A nanobody against an iron-sulfur cluster assembly accessory protein

The surface covered by this nanobody combined a loop bearing tryptophan and prolines, a short helix followed by acidic residues, and nonpolar side chains from nearby strands. It belonged to the target, an iron-sulfur cluster assembly accessory protein from Chloroflexota. All complexes were modelled, and the binding outcomes were predicted from them rather than measured.

Target sequence: MFTVTDSAKEELKRIVESRSIEAGRCLRLAVQPAWPGPGDFGIVIDHEKAEDHAVALRGTKILLLQEQMLPQLDESILDYKDTPEGARFTLDVY

Starting nanobody: DVQLVESGGGLVQPGGSLRLSCAASGFRIIRYLMGWFRQAPGKEREFIGSIIWSNGETFYAVSEKGRFTISRDNSKNTLYLQMNSLRPEDTAVYYCAAKRSIRGNSPPYWGQGTLVTVSS

Predicted complex (target, then binder):
């Protein structure tokens, strides 16, 4: 199960609303695995595709997930929280 | 329980081709990033490339010159490394490995390795 926390959902919604994103586009969780090393992730603006899994908050689509990447996200948590480097999104296994 | 078993290594002439296989069992491979590495005598283990099992997307080391191709057969839980235009410097033990792509605290699983010797 992939979890997006309430904090992360609220921040994603804030970004969507502040950016006036064009129809047909949304935020996407992009995971870039790496080896060697831990890999990376980002939240990018991208076109919505028919196979995408969408996360919504109060009627707004706030995050797209590629269906074929869902197994990689299993047991992971997307959060938005304070870190030593400031508030940011984190993606961790719980 | 977890097994990664490489095969297909052997002696090949320079300029030749070889396909290595890695048979995987004992874990839910669809959740994994699978990779190929090699280690020549006296050298550090070198990353060759990887594949995201669930979507088939491949990534290759920056130093890779396009002679090697990674693929998978989902029905056989088998990872492949196609090596073309082989050179004596490709002589090494080749390893497959598996890890979660975003799981930072689990060590990778490693196979036992298969020896490839490129020599006249």
């Amino acid at each position: 199960m992939f979890t997006v926390t309430d904090s992360a959902k609220e921040e994603l919604k804030r970004i969507v609303e502040s950016r006036s994103i064009e129809a047909g586009r949304c935020l996407r969780l992009a995971v870039q695995p790496a080896w060697p090393g831990p890999g990376d992730f980002g939240i990018v603006i991208d076109h919505e595709k028919a196979e995408d899994h969408a996360v919504a908050l109060r009627g707004t689509k706030i995050l797209l997930l590629q269906e074929q990447m869902l197994p990689q996200l299993d047991e992971s948590i997307l959060d938005y929280k304070d870190t030593p480097e400031g508030a940011r999104f984190t993606l961790d296994v719980y | 329980d977890v097994q990664l078993v490489e095969s297909g290594g052997g002696l090949v002439q320079p300029g030749g081709s070889l396909r290595l296989s890695c048979a995987a069992s004992g874990f839910r491979i669809i959740r994994y990033l699978m990779g190929w590495f090699r280690q020549a005598p006296g050298k550090e283990r070198e990353f060759i490339g990887s594949i995201i099992w669930s979507n088939g997307e491949t990534f290759y080391a920056v130093s890779e010159k396009g002679r090697f191709t990674i693929s998978r057969d989902n029905s056989k839980n088998t990872l492949y490394l196609q090596m073309n235009s082989l050179r004596p410097e490709d002589t090494a033990v080749y390893y497959c490995a598996a890890k979660r792509s975003i799981r930072g605290n689990s060590p990778p699983y490693w196979g036992q390795g298969t020896l490839v010797t490129v020599s006249s």

Numbering ran sequentially along each chain, without an antibody scheme. In the binder's first recognition loop, CDR1, Arg31 paired with target Asp74 and Glu75. Binder Ile52, Ser54 and Asn55 in CDR2 met the helix. Target Trp35 lay among binder Leu33, the framework residues Phe37 and Phe47, and Ala97, Lys99 and Pro108 of CDR3. Each design was made from, and compared with, the parent sequence, meaning the best one so far.

With Ser101→Leu in CDR3, predicted affinity increased. The serine had touched target Pro33 and hydrogen-bonded to Gln72. Leucine gave up that bond but lay against both residues and reached target Val31, suggesting that nonpolar bulk suited this spot. Elsewhere, binder Tyr32 gained a backbone hydrogen bond to target Gln72, and binder Arg103 a salt bridge to target Asp92. The swap was carried forward.

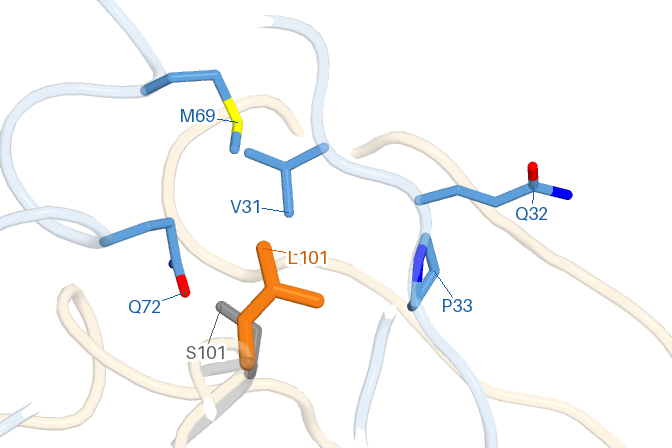
Ser101→Leu beside target Val31, Pro33 and Gln72, with the old side chain gray, the new one orange and target residues blue. Each close-up shows one of several predicted models, with close polar atoms joined by dashes; the text follows the consensus of the predictions, so the two can differ.

Arg31→Glu in CDR1 together with Leu101→Met in CDR3 was computed to be strongly unfavorable. No reliable binding arrangement emerged. Glutamate put a negative charge where arginine had paired with target Asp74 and Glu75, so repulsion was a plausible cause, although the methionine's share could not be separated.

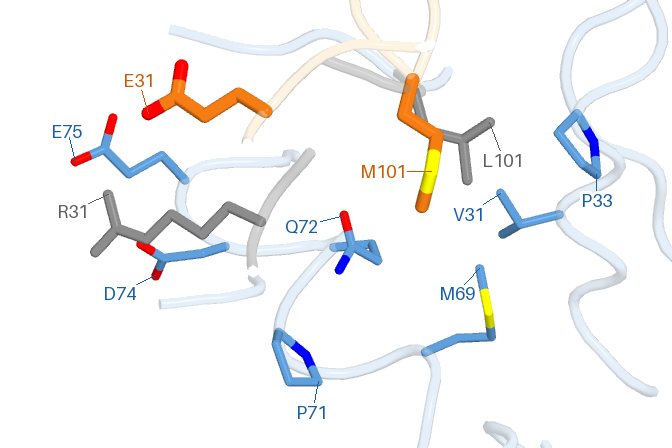
Arg31→Glu and Leu101→Met with target Val31, Pro33, Gln72, Asp74 and Glu75.

The design carrying Ile30→Tyr in CDR1 was predicted to bind more weakly. Like isoleucine, tyrosine rested on target Pro71 and made a backbone hydrogen bond to Gln72. The larger ring found no new partner, and the contacts did not explain the decline.

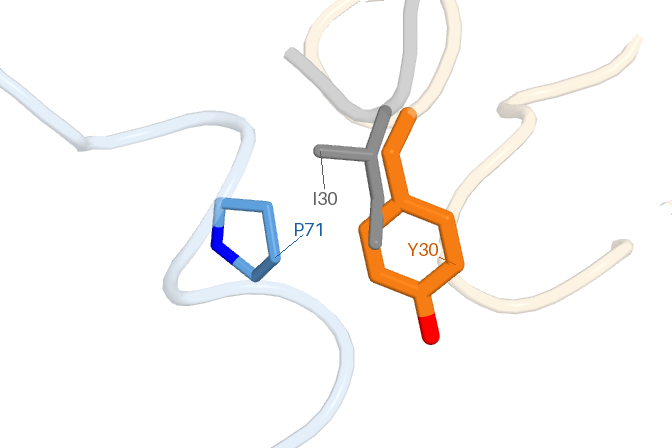
Ile30→Tyr next to target Pro71.

After Ala97→Asp at the base of CDR3, predicted affinity was far lower. Alanine's methyl group had touched target Trp35, whereas the variant could not be placed with confidence. Burying a carboxylate beside an indole ring would strip water from the charge with little compensation, a likely reason for the loss.

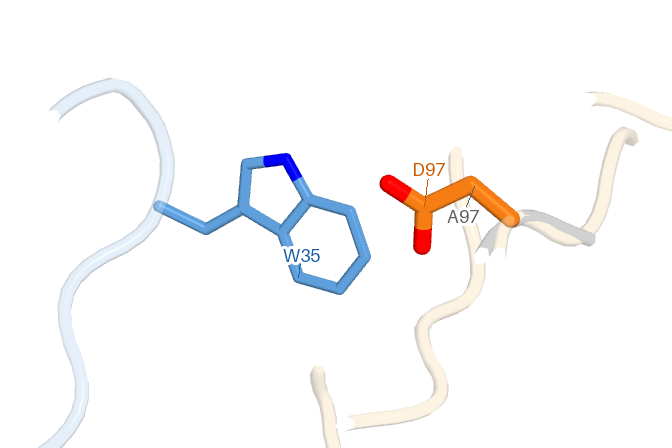
Ala97→Asp laid onto the parent's pose, with target Trp35.

Pairing Ile30→Thr with Leu33→Gly, both in CDR1, made the modelled interface deteriorate severely. In the parent, the isoleucine had covered target Pro71 and the leucine had spanned target Pro33 and Trp35. The variant had no well-defined position. Both swaps removed nonpolar surface, and glycine may also have loosened the backbone.

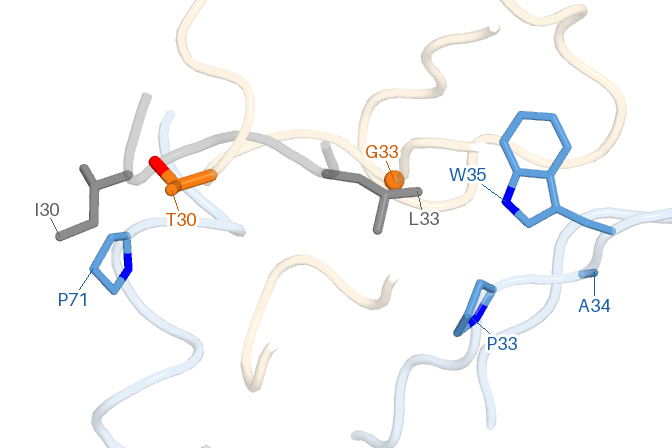
Ile30→Thr and Leu33→Gly with target Pro33, Trp35 and Pro71.

For Arg31→Asp in CDR1 with Arg100→Asp in CDR3, predicted affinity decreased sharply. Both arginines had formed salt bridges to the target's acidic pair, and Arg100 had also hydrogen-bonded to the target backbone at Gln72 and Asp74. No dependable complex resulted, as might be expected when carboxylates replace positive charges facing an acidic patch.

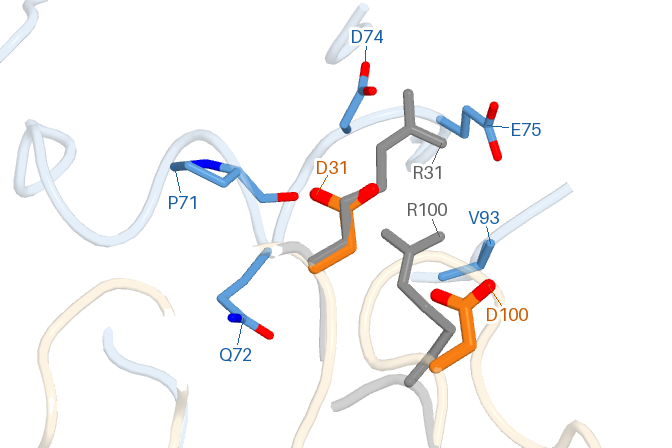
Arg31→Asp and Arg100→Asp laid onto the parent's pose, with target Gln72, Asp74, Glu75 and Val93.

The CDR3 swaps Ala97→Val and Lys99→Val gave a design predicted to bind much more weakly. Its placement was uncertain. Lysine had lain along target Trp35 while donating hydrogen bonds to the backbone of Ala34 and Gly37. A valine side chain could not supply those bonds, and the added bulk at binder position 97 may have crowded the tryptophan.

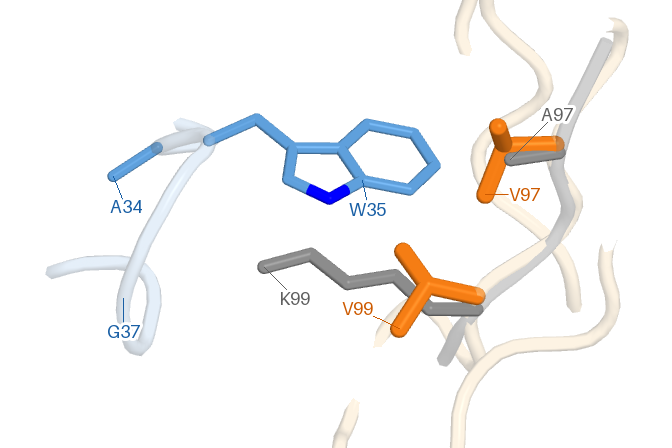
Ala97→Val and Lys99→Val laid onto the parent's pose, with target Ala34, Trp35 and Gly37.

Combining Ile30→Thr in CDR1 with Lys99→Leu in CDR3 was computed to be highly unfavorable. The new contacts could not be read with any assurance. Leucine retained hydrocarbon but lacked the amino group that had held the target loop, while threonine offered less to target Pro71. Either could have contributed, since neither was tested alone.

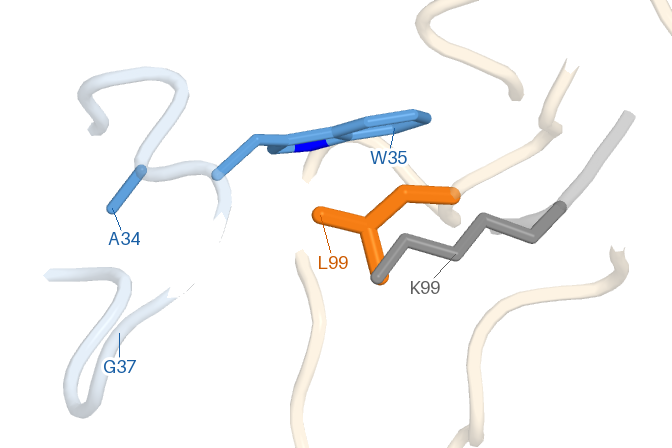
Lys99→Leu with target Ala34, Trp35 and Gly37.

When Arg31→Glu accompanied the reversion Leu101→Ser, predicted affinity was much lower. The model settled on no trustworthy arrangement. The reversion removed the leucine that had reached target Val31, but serine had been compatible with the starting interface. Suspicion therefore also fell on the charge reversal opposite target Asp74 and Glu75.

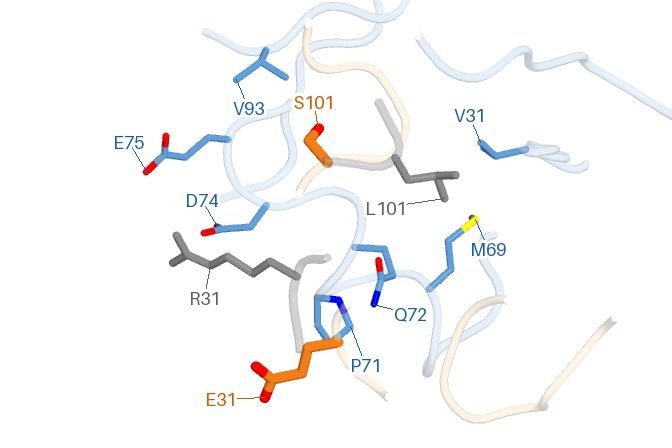
Arg31→Glu and Leu101→Ser with target Val31, Gln72, Asp74 and Glu75.

With Leu101→His and Ile102→Pro in CDR3, the modelled interface deteriorated greatly. The parent's isoleucine had nestled among target Val31, Leu73, Leu91, Asp92 and Val93, whereas the variant's binding geometry was unresolved. Proline may have bent the loop away from this largely nonpolar patch, and histidine was a more polar partner for it than leucine.

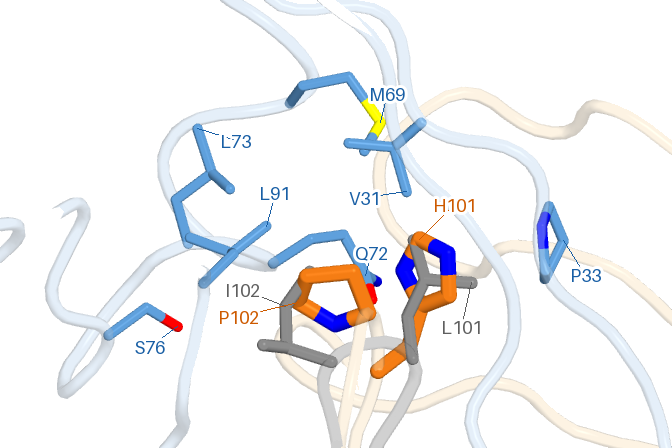
Leu101→His and Ile102→Pro with target Val31, Pro33, Gln72, Leu73 and Leu91.

Ser54→Gly in CDR2 and Arg103→Gly in CDR3 together decreased predicted affinity by a wide margin. Serine had hydrogen-bonded to target Gln72 and the backbone of Gln68. Arginine had touched target Pro38, paired with Asp92 and shared a backbone hydrogen bond with Val93. The glycines only grazed the target, so lost polar contacts and greater loop flexibility probably both mattered.

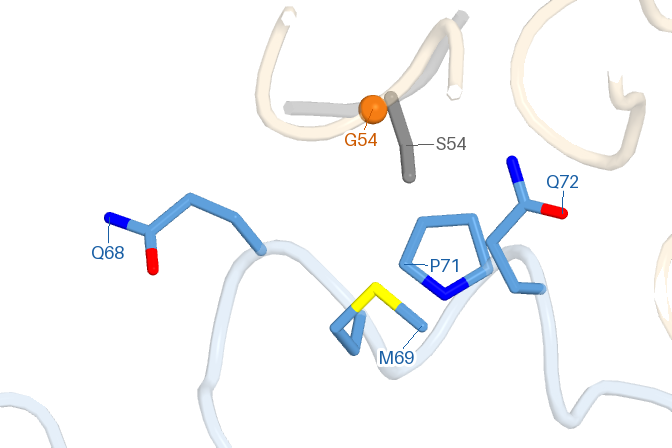
Ser54→Gly with target Gln68, Met69, Pro71 and Gln72.

On its own, Leu101→Arg in CDR3 was computed to be very unfavorable. No credible placement was found for the variant. Leucine had fitted among target Val31, Pro33 and Gln72, none of which could balance a positive charge. A site that accepted small, neutral serine and favored leucine apparently could not accommodate a long, charged side chain.

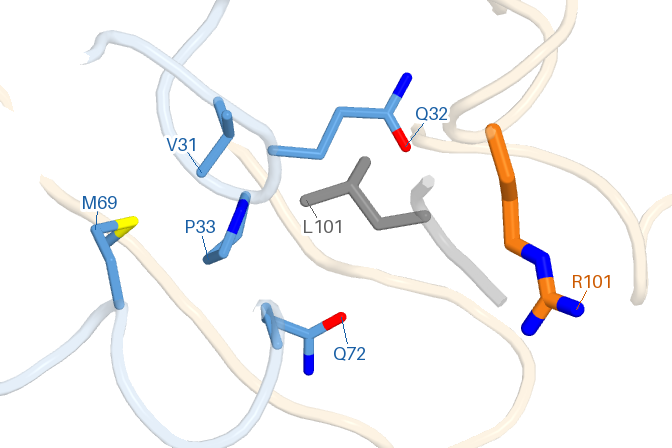
Leu101→Arg with target Val31, Pro33, Met69 and Gln72.

Predicted affinity was lower for the design with Leu33→Ile in CDR1 and Ile102→Leu in CDR3. Binder Ile33 kept target Trp35 but lost Pro33. Binder Leu102 still touched target Leu91 but shifted from Val31, Leu73 and Val93 toward Pro38, Gly39 and Asp40. The salt bridges of binder Arg100 and Arg103 also disappeared. Since both swaps exchanged isomers, side-chain shape seemed to matter at one or both sites.

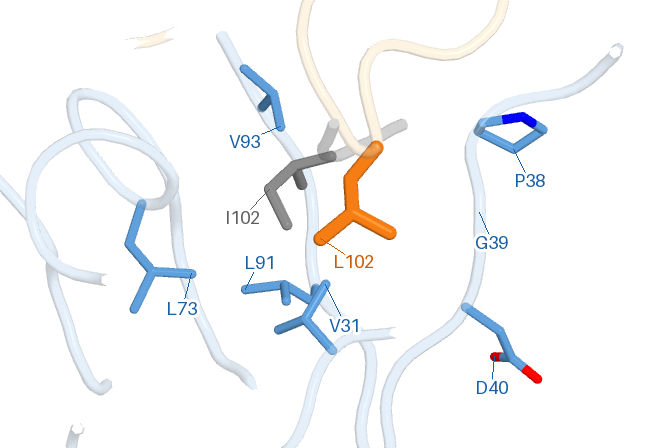
Ile102→Leu with target Pro38, Gly39, Asp40, Leu73 and Leu91.

With Lys99→Tyr in CDR3, the nanobody was predicted to bind far more weakly. Its position on the target became indeterminate. Although tyrosine can stack on tryptophan, its rigid ring probably could not copy the way lysine ran past target Trp35 to the backbone of Ala34 and Gly37. This single swap supported the role for lysine suggested by the valine and leucine designs.

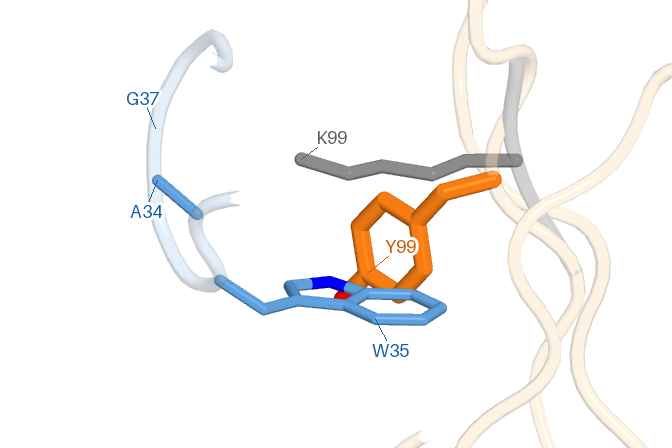
Lys99→Tyr laid onto the parent's pose, with target Ala34, Trp35 and Gly37.

With Ser50→Leu in CDR2 and Gly104→Asn in CDR3, the nanobody was predicted to bind more tightly. Serine had only brushed target Trp35, whereas leucine lay against both Trp35 and Pro33. Asparagine rested on target Val93, which glycine had scarcely reached. Fuller packing at one or both sites apparently outweighed losses elsewhere, including the contact of binder Leu33 with target Trp35. Both swaps joined Leu101 in the parent sequence.

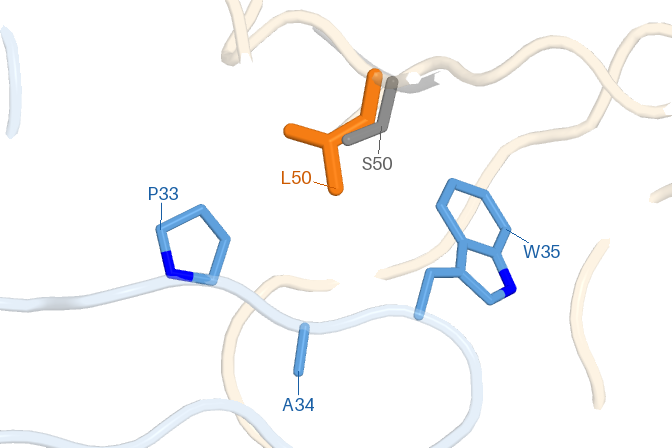
Ser50→Leu with target Pro33, Ala34 and Trp35.

Pro108→Val in CDR3 left predicted affinity essentially unchanged. In this parent the proline made only glancing contact with target Trp35, and valine did the same, which suggested a peripheral position. Small contact shifts at binder positions 102 to 104 brought no clear gain, and proline was retained.

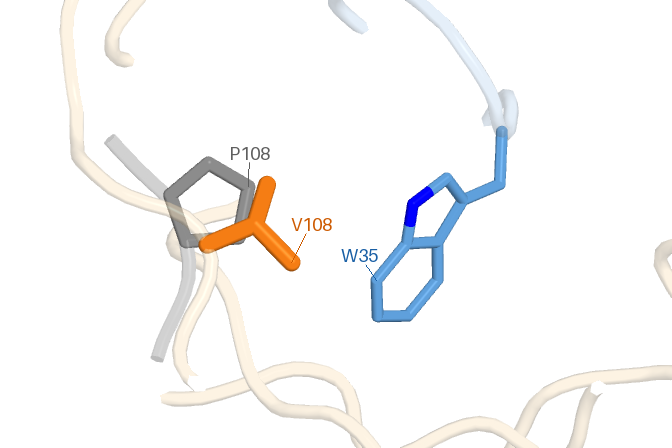
Pro108→Val near target Trp35.

The modelled interface deteriorated with Ser54→Thr and Asn55→Thr in CDR2. Binder Thr54 kept the hydrogen bond to the backbone of target Gln68 but lost the one to Gln72. Binder Thr55 touched target Gln68 and Met69 but lacked asparagine's bond to Gln66. Branching may have misaligned the polar groups, and a new salt bridge from binder Arg28 to target Asp74 evidently did not compensate.

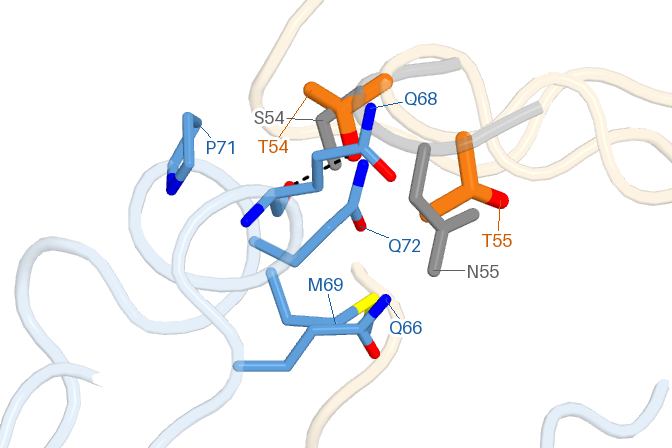
Ser54→Thr and Asn55→Thr with target Gln66, Gln68, Met69 and Gln72.

The best design overall carried Ser50→Leu, Ser101→Leu and Gly104→Asn. Its predicted affinity was far higher than that of the starting nanobody, and its interface was modelled with confidence.

Final sequence: DVQLVESGGGLVQPGGSLRLSCAASGFRIIRYLMGWFRQAPGKEREFIGLIIWSNGETFYAVSEKGRFTISRDNSKNTLYLQMNSLRPEDTAVYYCAAKRLIRNNSPPYWGQGTLVTVSS

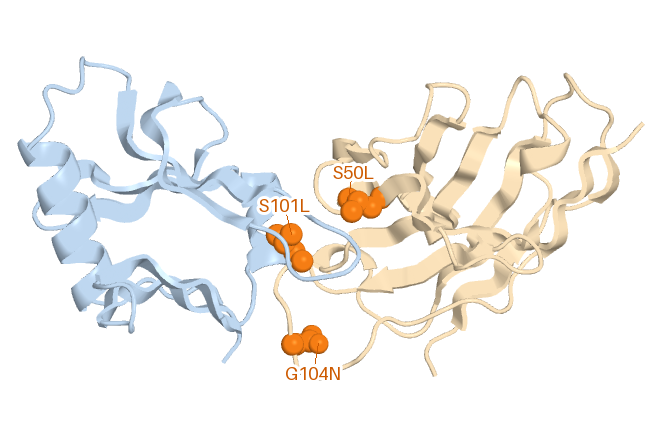
The final complex, with the target pale blue, the binder pale orange and the changed side chains Leu50, Leu101 and Asn104 as orange spheres.

The predictions favored a binder that enclosed target Pro33 and Trp35 in nonpolar side chains, supplied by binder Phe37, Phe47, Leu50 and a small Ala97, with Lys99 reaching the target loop's backbone. They favored leucine at binder position 101, the only gain traced to a single swap, and isoleucine at 102 against target Leu73, Leu91 and Val93. Binder Leu50 and Asn104 were supported only as a pair. Along the helix, the preferred binder residues were Ile30 for packing and Ser54 and Asn55 for hydrogen bonds, while binder Arg31 and Arg100 complemented target Asp74 and Glu75.

The predictions disfavored designs that set acids opposite that acidic pair, put aspartate at binder position 97 or arginine at 101, replaced Lys99, or exchanged contacting side chains for glycine or proline. Even conservative pairs of swaps carried a computed cost when established contacts were lost. Predicted affinity increased where small residues gave way to larger, uncharged ones that covered more of the target's nonpolar surface.